Nanobody design review: a Bacillaceae PD-(D/E)XK nuclease family protein

Target, a PD-(D/E)XK nuclease family protein from Bacillaceae: MAEEVLTEVPFTLKVEREHSLYSLITANPADKHPFFLKGTIDLIYKKNGTWTIVDYKTDRAKQVEDYEKLQAFYRSQLSFYKYAWEELTGEIVTRDLLYFLEPNKIIAN

Starting nanobody, numbered sequentially along the chain: QVQLQESGGGLVQAGGSLRLSCAASGNIFSLRIIGWYRQAPGKEREFVAAISDNGRTVYADSVKGRFTISRDNAKNTVYLQMNSLKPEDTAVYYCASGYWLYWGQGTQVTVSS

This is the structural model for those sequences.
Amino acid sequence: MAEEVLTEVPFTLKVEREHSLYSLITANPADKHPFFLKGTIDLIYKKNGTWTIVDYKTDRAKQVEDYEKLQAFYRSQLSFYKYAWEELTGEIVTRDLLYFLEPNKIIAN
Amino acid sequence: QVQLQESGGGLVQAGGSLRLSCAASGNIFSLRIIGWYRQAPGKEREFVAAISDNGRTVYADSVKGRFTISRDNAKNTVYLQMNSLKPEDTAVYYCASGYWLYWGQGTQVTVSS
């Protein structure tokens, strides 16, 4: 049983020039302004003392044979979601699940 | 480029101890949190412990009180001290970073009864 469940968790991360993420967002050395990373965590739950993110994908799984490429693409996005959760709450996400609603396929990490 | 290299695995009797090391290199974001996962044959990979560059730690319930994670930021090396080992701790132990994008090759820990 999950100890805590949250859905549709919005986040905004302000990334200042001094932040370690800044150079990952822009390679332009003239950039000095902050960047705002925004997103919504579809579902996050706590079980056995650790957090799991579940992310639902609807229209992006139309080509089943491309799941490996889609998984790699979404892994980077999910890493930012895990970072956002830690920044907002101080707690670490240890697992993620990608759920492709068509064709109803779940990929666990 | 992120590189993670585990060492320190081996065979140990129940009740014994092992110390695992993870030598890491990469950018600051990729190395902010470094953690350990393990996978026994036929089981899903499971979280063990993690430590941030500011020293904050988190442990899976199954290892609390027996395992201690520590970090030498100057060397970018993370250690997992495993005490009071049990046969159910037998697994390949993986070092991971970059919010689990990057993984080492793993080191085998075998605990005999």
């Amino acid at each position: 049983m999950a100890e805590e469940v949250l859905t549709e968790v919005p986040f905004t991360l302000k990334v200042e020039r001094e932040h370690s993420l800044y150079s990952l967002i822009t390679a332009n050395p003239a950039d000095k302004h902050p960047f705002f990373l925004k997103g919504t965590i579809d579902l996050i739950y706590k079980k056995n003392g650790t957090w799991t993110i579940v992310d639902y994908k609807t229209d992006r799984a139309k080509q089943v044979e491309d799941y490996e490429k889609l998984q790699a693409f979404y892994r980077s996005q999910l890493s930012f979601y895990k970072y956002a959760w830690e920044e907002l709450t101080g707690e670490i996400v240890t697992r993620d699940l990608l759920y492709f609603l068509e064709p109803n396929k779940i990929i666990a990490n | 480029q992120v590189q993670l290299q585990e060492s320190g695995g081996g065979l140990v009797q129940a009740g014994g101890s092992l110390r695992l090391s993870c030598a890491a290199s990469g950018n600051i974001f990729s190395l902010r949190i470094i953690g350990w996962y393990r996978q026994a044959p036929g089981k899903e990979r499971e979280f063990v412990a993690a430590i941030s560059d500011n020293g904050r730690t988190v442990y899976a319930d199954s290892v609390k009180g027996r395992f201690t994670i520590s970090r030498d930021n100057a060397k970018n090396t993370v250690y997992l001290q495993m005490n009071s080992l049990k046969p159910e701790d037998t697994a390949v132990y993986y070092c991971a970073s970059g919010y689990w994008l990057y993984w080492g090759q793993g080191t085998q820990v075998t605990v005999s009864s």

Nothing here has been assayed; all structures and effects on binding are a model's predictions.

1. The first mutant combines S52R in CDR2 with Y102F in CDR3; neither original residue has a steady target contact. Where S52R/Y102F is made, the binder's predicted affinity climbs. Arg52 lies against Glu86 on a target helix and forms a salt bridge with it, while Phe102 only grazes target Ser20. Binder Tyr99 also gains packing against that glutamate. The charge pair is the likelier cause, though the replacements are not separated here. Both carry forward into the parent, the best design so far.

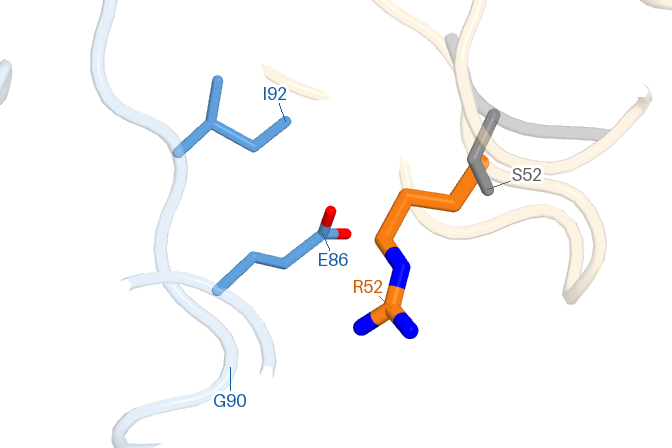
S52R beside target Glu86, Gly90 and Ile92, with the old side chain gray, the new one orange and target residues blue. Only one of the repeated predictions is pictured each time, with dashes for its possible hydrogen bonds; the discussion ignores those that don't recur across predictions.

2. R32S shortens a CDR1 arginine that forms a salt bridge with target Glu87. The R32S variant should, by prediction, bind the target about as well as the parent. Ser32 merely brushes target Ser20, and binder Ser30 loses its hydrogen bond there. Meanwhile, the binder's Gly98 backbone bonds to target Ser79, and its Tyr99 meets target Leu21. Either the salt bridge contributes little or these gains offset it. The parent is unchanged.

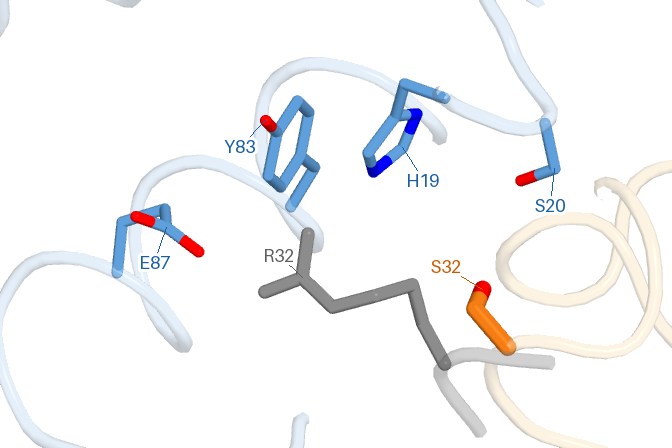
R32S with target His19, Ser20, Tyr83 and Glu87.

3. R32Q exchanges the same arginine, paired with target Glu87, for a neutral amide. Note: R32Q is expected to strengthen the complex with the target. Gln32 rests against target His19 and hydrogen-bonds to it and to Ser20, including the latter's backbone. Binder Phe47 gains contact with target Ile92. Binder Ser30 and Gly98 respond as they do with serine, so the advantage probably lies in glutamine's longer reach and its ability to both donate and accept hydrogen bonds. R32Q is kept.

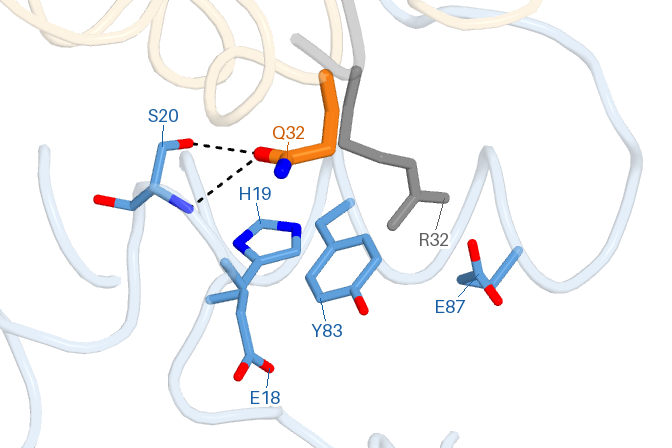
R32Q with target Glu18, His19, Ser20, Tyr83 and Glu87.

4. L101F/F102G alters two CDR3 neighbors: Leu101 sits against target Leu24, Arg75 and Ser76, and Phe102 skims target Ser20. Where L101F/F102G is made, computed affinity falls sharply. The nanobody shifts, Phe101 lands on target Lys82, and Gly102 finds no steady partner. Binder Gly98, Tyr99 and Trp100 each lose a contact. Added bulk at 101 or a flexible glycine at 102 could unsettle the loop; neither is kept.

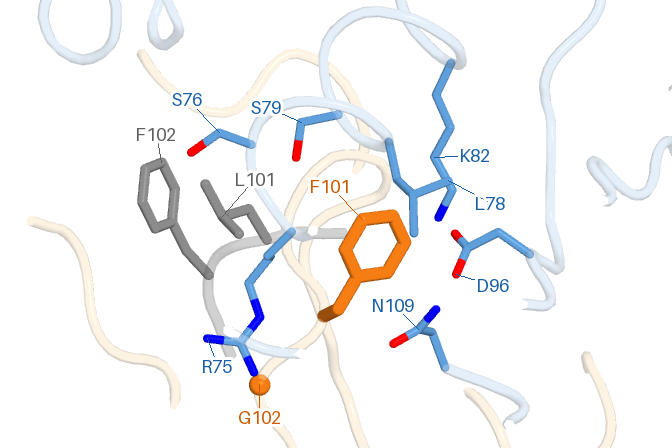
L101F/F102G with target Arg75, Ser76, Ser79 and Lys82.

5. S30K/D53E/L101Y changes all three CDRs. Ser30 lightly touches target Glu18, His19 and Ser20, Asp53 has no stable contact, and Leu101 lies against target Leu24, Arg75 and Ser76. This variant is predicted to bind the target more tightly than the parent. Tyr101 keeps leucine's partners and adds a backbone hydrogen bond to target Arg75, Lys30 leans on target Glu18, and Glu53 remains unengaged. Binder Phe102 settles onto target Ser20, while binder Arg52 loses some packing and Gly98 its hydrogen bond. A broader ring at 101 and a positive charge near glutamate may both help, but their shares are unknown. All three replacements carry forward.

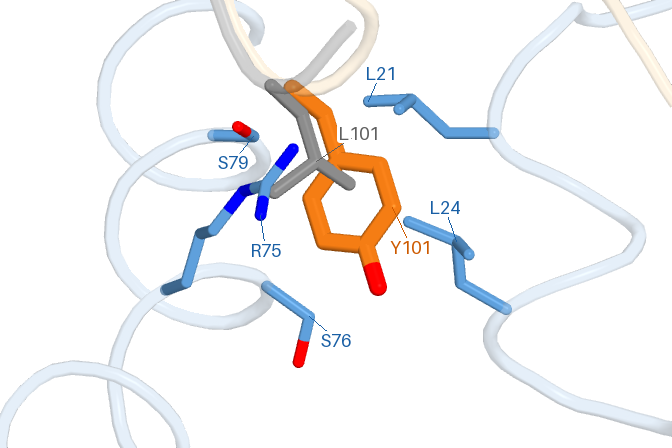
L101Y with target Leu21, Leu24, Arg75, Ser76 and Ser79.

6. Y101K puts a flexible, charged chain where the ring meets target Leu24, Arg75 and Ser76. Note: Y101K is expected to weaken the complex greatly. Lys101 still reaches the first two and hydrogen-bonds to the third, but the backbone bond to Arg75 is gone. Placing a positive charge beside that arginine, while giving up a flat packing surface, is the likely cost. Tyr101 stays.

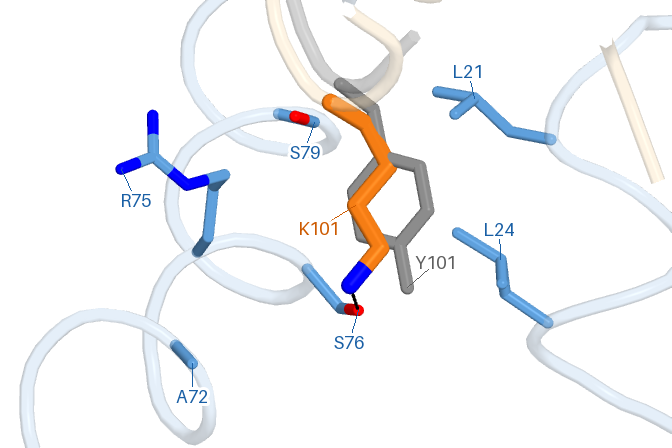
Y101K with target Leu24, Arg75, Ser76 and Ser79.

7. F102S swaps the CDR3 ring resting on target Ser20 for a small polar group. Where F102S is made, modelled affinity drops steeply. The mutant cannot be placed reliably on the target, so its contacts are unknown. The ring may support the shape of CDR3 as well as touching the target, which would also fit the mutant containing F102G. Phe102 stays.

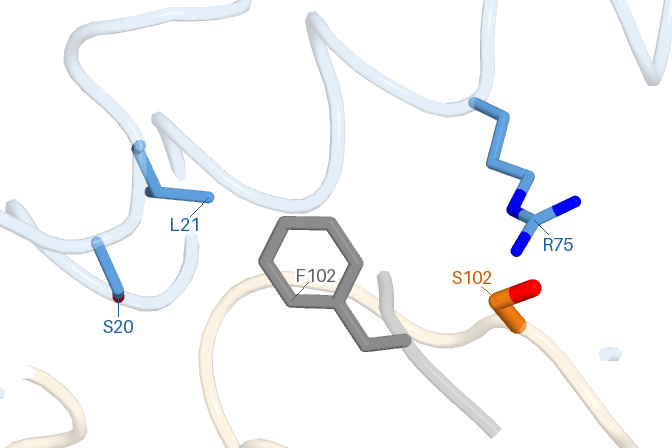
F102S laid onto the parent's pose, with target Ser20, Leu21 and Arg75.

8. R52N removes the CDR2 arginine that forms a salt bridge with target Glu86 and a hydrogen bond with the backbone of target Gly90. The R52N variant is predicted to bind far less tightly than the parent. No dependable binding arrangement emerges. Asparagine is uncharged and presumably too short to span both partners. The parent keeps Arg52.

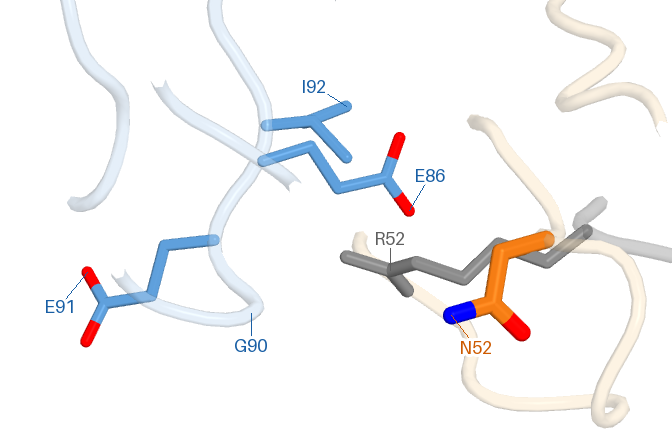
R52N with target Glu86, Gly90, Glu91 and Ile92.

9. Y99W enlarges a CDR3 residue nestled among target His19, Ser79, Lys82, Tyr83 and Glu86, which hydrogen-bonds to Glu86 and, through its backbone, to Ser79. Note: Y99W is expected to leave the strength of the complex about unchanged. Trp99 retains both bonds and trades packing on target Glu86 for Leu21. Binder Trp100 gains contact with target Ile92, while binder Gln32 loses its bond to target His19. Another aromatic hydrogen-bond donor apparently does the same job. Tyr99 stays.

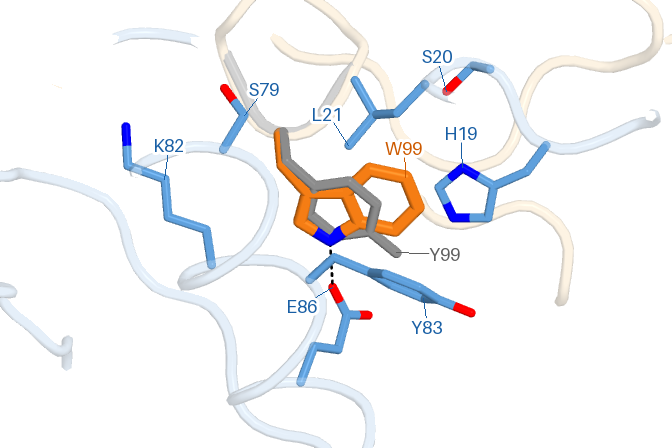
Y99W with target His19, Leu21, Ser79, Lys82, Tyr83 and Glu86.

10. K30R changes the CDR1 lysine lying against target Glu18. Where K30R is made, predicted affinity is essentially preserved. Arg30 makes the same contact, suggesting that either long, positive side chain suits this acidic loop residue. The parent keeps Lys30.

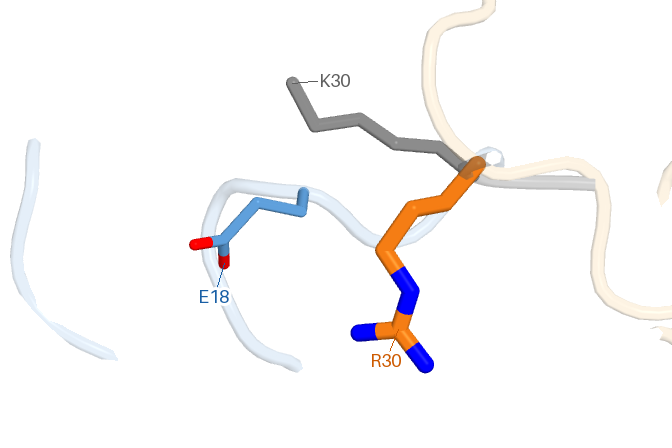
K30R with target Glu18.

11. L31F/V58A enlarges CDR1 Leu31, which grazes target Ser20, and trims CDR2 Val58, which sits against target Ile92. The L31F/V58A variant is expected to bind much less tightly than the parent. Phe31 only brushes target His19, and Ala58 scarcely reaches Ile92. Binder Lys30 and Phe102 lose their packing, although Arg52 regains its own against target Glu86. Thinner hydrophobic cover, a disturbed CDR1 or both could be responsible. Neither replacement is kept.

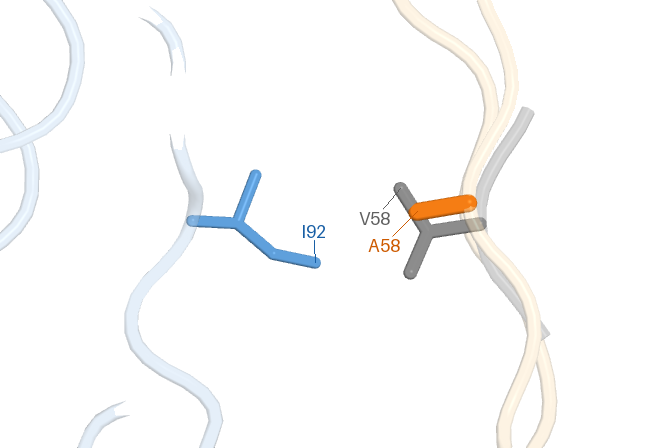
V58A with target Ile92.

12. Y99L substitutes a branched aliphatic chain for the ring that contacts target His19 and the helix from Ser79 to Glu86. Note: Y99L is expected to weaken the complex severely. The model finds no convincing placement for this mutant. Leucine lacks both the aromatic face and the side-chain donor that tyrosine and tryptophan share, so hydrophobicity alone seems insufficient. The parent stands.

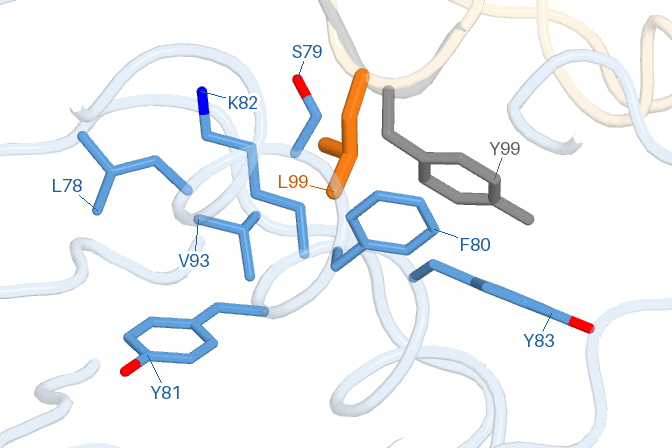
Y99L laid onto the parent's pose, with target Ser79, Lys82, Tyr83 and Val93.

13. I33M/R52L/Y99L replaces CDR1 Ile33, which touches target Ile92, together with Arg52 and Tyr99, which both engage target Glu86. Where these replacements are made, computed affinity plunges. The bound position is too uncertain to assign contacts. Y99L is already very damaging alone, and R52L removes the charge opposite Glu86, so nothing can be concluded about methionine at 33. None is kept.

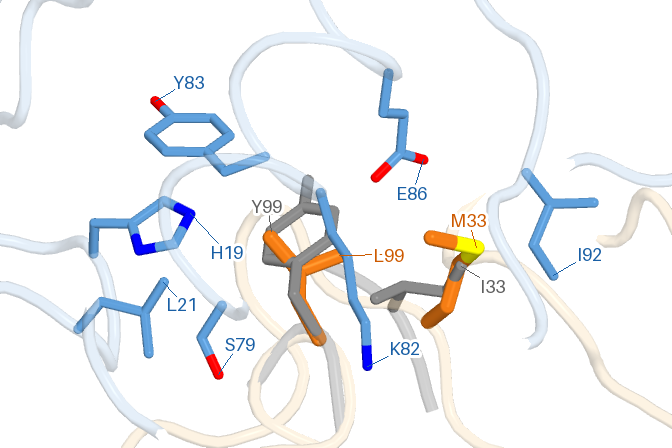
Y99L and I33M with target His19, Ser79, Lys82, Tyr83, Glu86 and Ile92.

14. R52A cuts the side chain that reaches target Glu86 and Gly90 down to a methyl group. The R52A variant should, in the model, bind less tightly than the parent. Ala52 hardly meets Glu86, and binder Lys30, Gln32 and Phe47 each lose a contact, though Gly98 regains its bond to target Ser79. This again points to the value of arginine's charge and reach; the contacts do not explain why alanine costs less than asparagine. Arg52 stays.

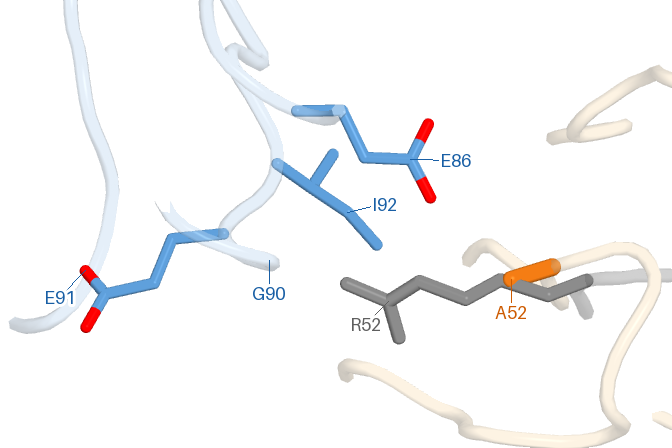
R52A with target Glu86, Gly90, Glu91 and Ile92.

15. G98Q adds a side chain where CDR3 passes lightly over target Ser20, Leu21 and Ser79. Note: G98Q is expected to weaken the complex. Gln98 only skims Ser79, while binder Lys30 leaves target Glu18, and hydrogen bonds vanish from binder Gln32 to target Ser20 and from binder Tyr101 to target Arg75. Glycine's small size or backbone freedom probably lets the surrounding residues seat properly. Gly98 stays.

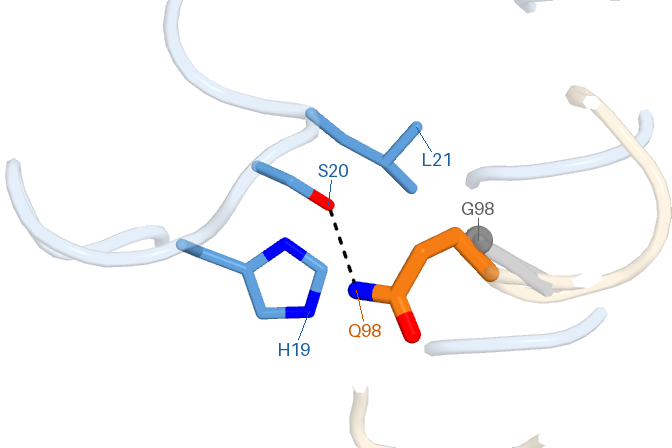
G98Q with target His19, Ser20 and Leu21.

16. Y101H puts a smaller ring where tyrosine covers target Leu24, Arg75 and Ser76. Where Y101H is made, predicted affinity holds about level. His101 keeps those partners, with its backbone hydrogen bond moving from target Arg75 to Ser79, and framework Glu44 gains contact with target Ala108. Set against lysine, this suggests that a flat, largely neutral ring matters more than tyrosine's hydroxyl. The parent is unchanged.

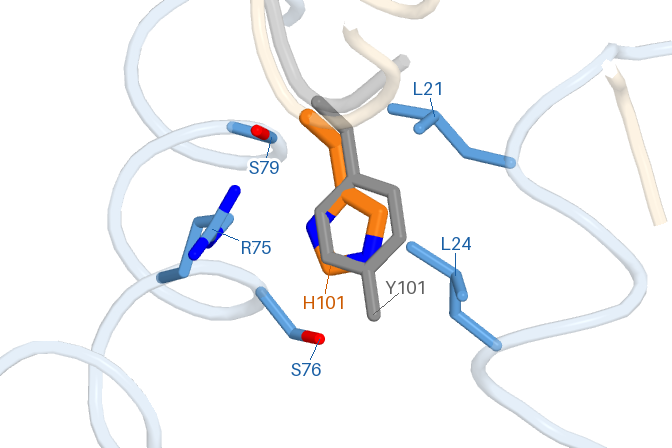
Y101H with target Leu21, Leu24, Arg75, Ser76 and Ser79.

17. Y99R brings a positive charge to the aromatic position that hydrogen-bonds to target Glu86 and lies against target Lys82 and Tyr83. The Y99R variant is predicted to bind far less tightly than the parent. No trustworthy bound structure results. Although arginine could in principle pair with the glutamate, it probably cannot reproduce the ring's packing and may be repelled by the lysine. Tyr99 stays.

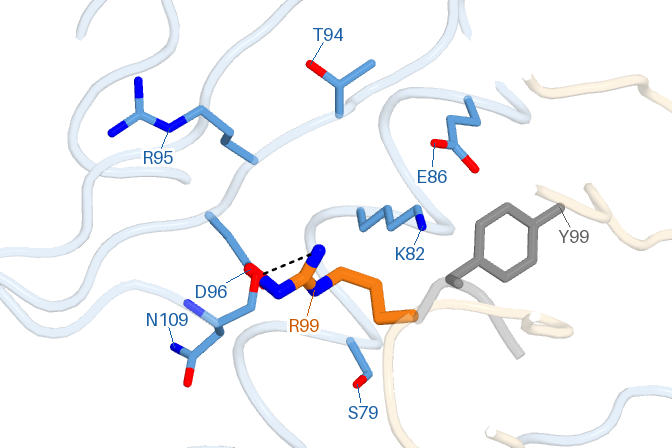
Y99R with target Ser79, Lys82, Glu86 and Arg95.

18. V58F enlarges the CDR2 valine resting on target Ile92. Note: V58F is expected to weaken the complex. Phe58 reaches both target Ile92 and Glu86, but binder Ile33 loses its contact with Ile92. Binder Arg52 and Tyr101 also lose their hydrogen bonds to target Gly90 and Arg75, respectively. The ring seems to gain contact by crowding its neighbors, and it is not kept.

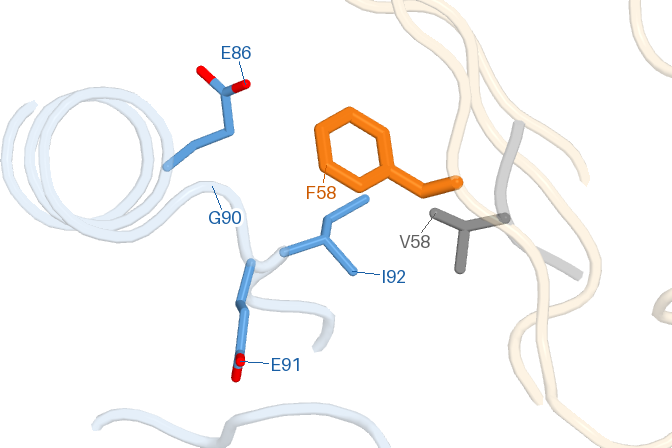
V58F with target Glu86, Gly90, Glu91 and Ile92.

The best design is mutant 5, which carries S30K/R32Q/S52R/D53E/L101Y/Y102F and is predicted to bind far more tightly than the starting nanobody, with a confidently modelled interface.

Its sequence: QVQLQESGGGLVQAGGSLRLSCAASGNIFKLQIIGWYRQAPGKEREFVAAIRENGRTVYADSVKGRFTISRDNAKNTVYLQMNSLKPEDTAVYYCASGYWYFWGQGTQVTVSS

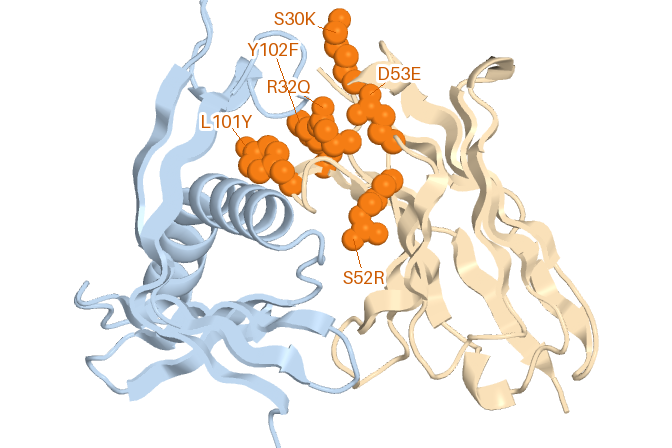
The final complex, with the target pale blue, the binder pale orange and side chains that differ from the start as orange spheres.

The predictions favor a binder that engages target Glu86 and its helix from two loops: arginine at binder position 52 for the salt bridge, and an aromatic hydrogen-bond donor, tyrosine or tryptophan, at 99. Elsewhere in CDR3 they favor glycine at 98, tyrosine or histidine at 101 and phenylalanine at 102. Facing the target's Glu18 to Ser20 loop, they prefer glutamine at binder position 32 and accept lysine or arginine at 30. Around target Ile92, they favor moderate hydrophobic bulk, with valine at binder position 58 alongside Ile33. Binder Trp100 and framework Tyr37, Glu44 and Phe47 contact the target's Ile92 to Arg95 stretch, but their preferences are untested.

The models argue against shortening binder Arg52, leucine or arginine at 99, lysine at 101, small residues at 102, and added bulk at 58 or 98.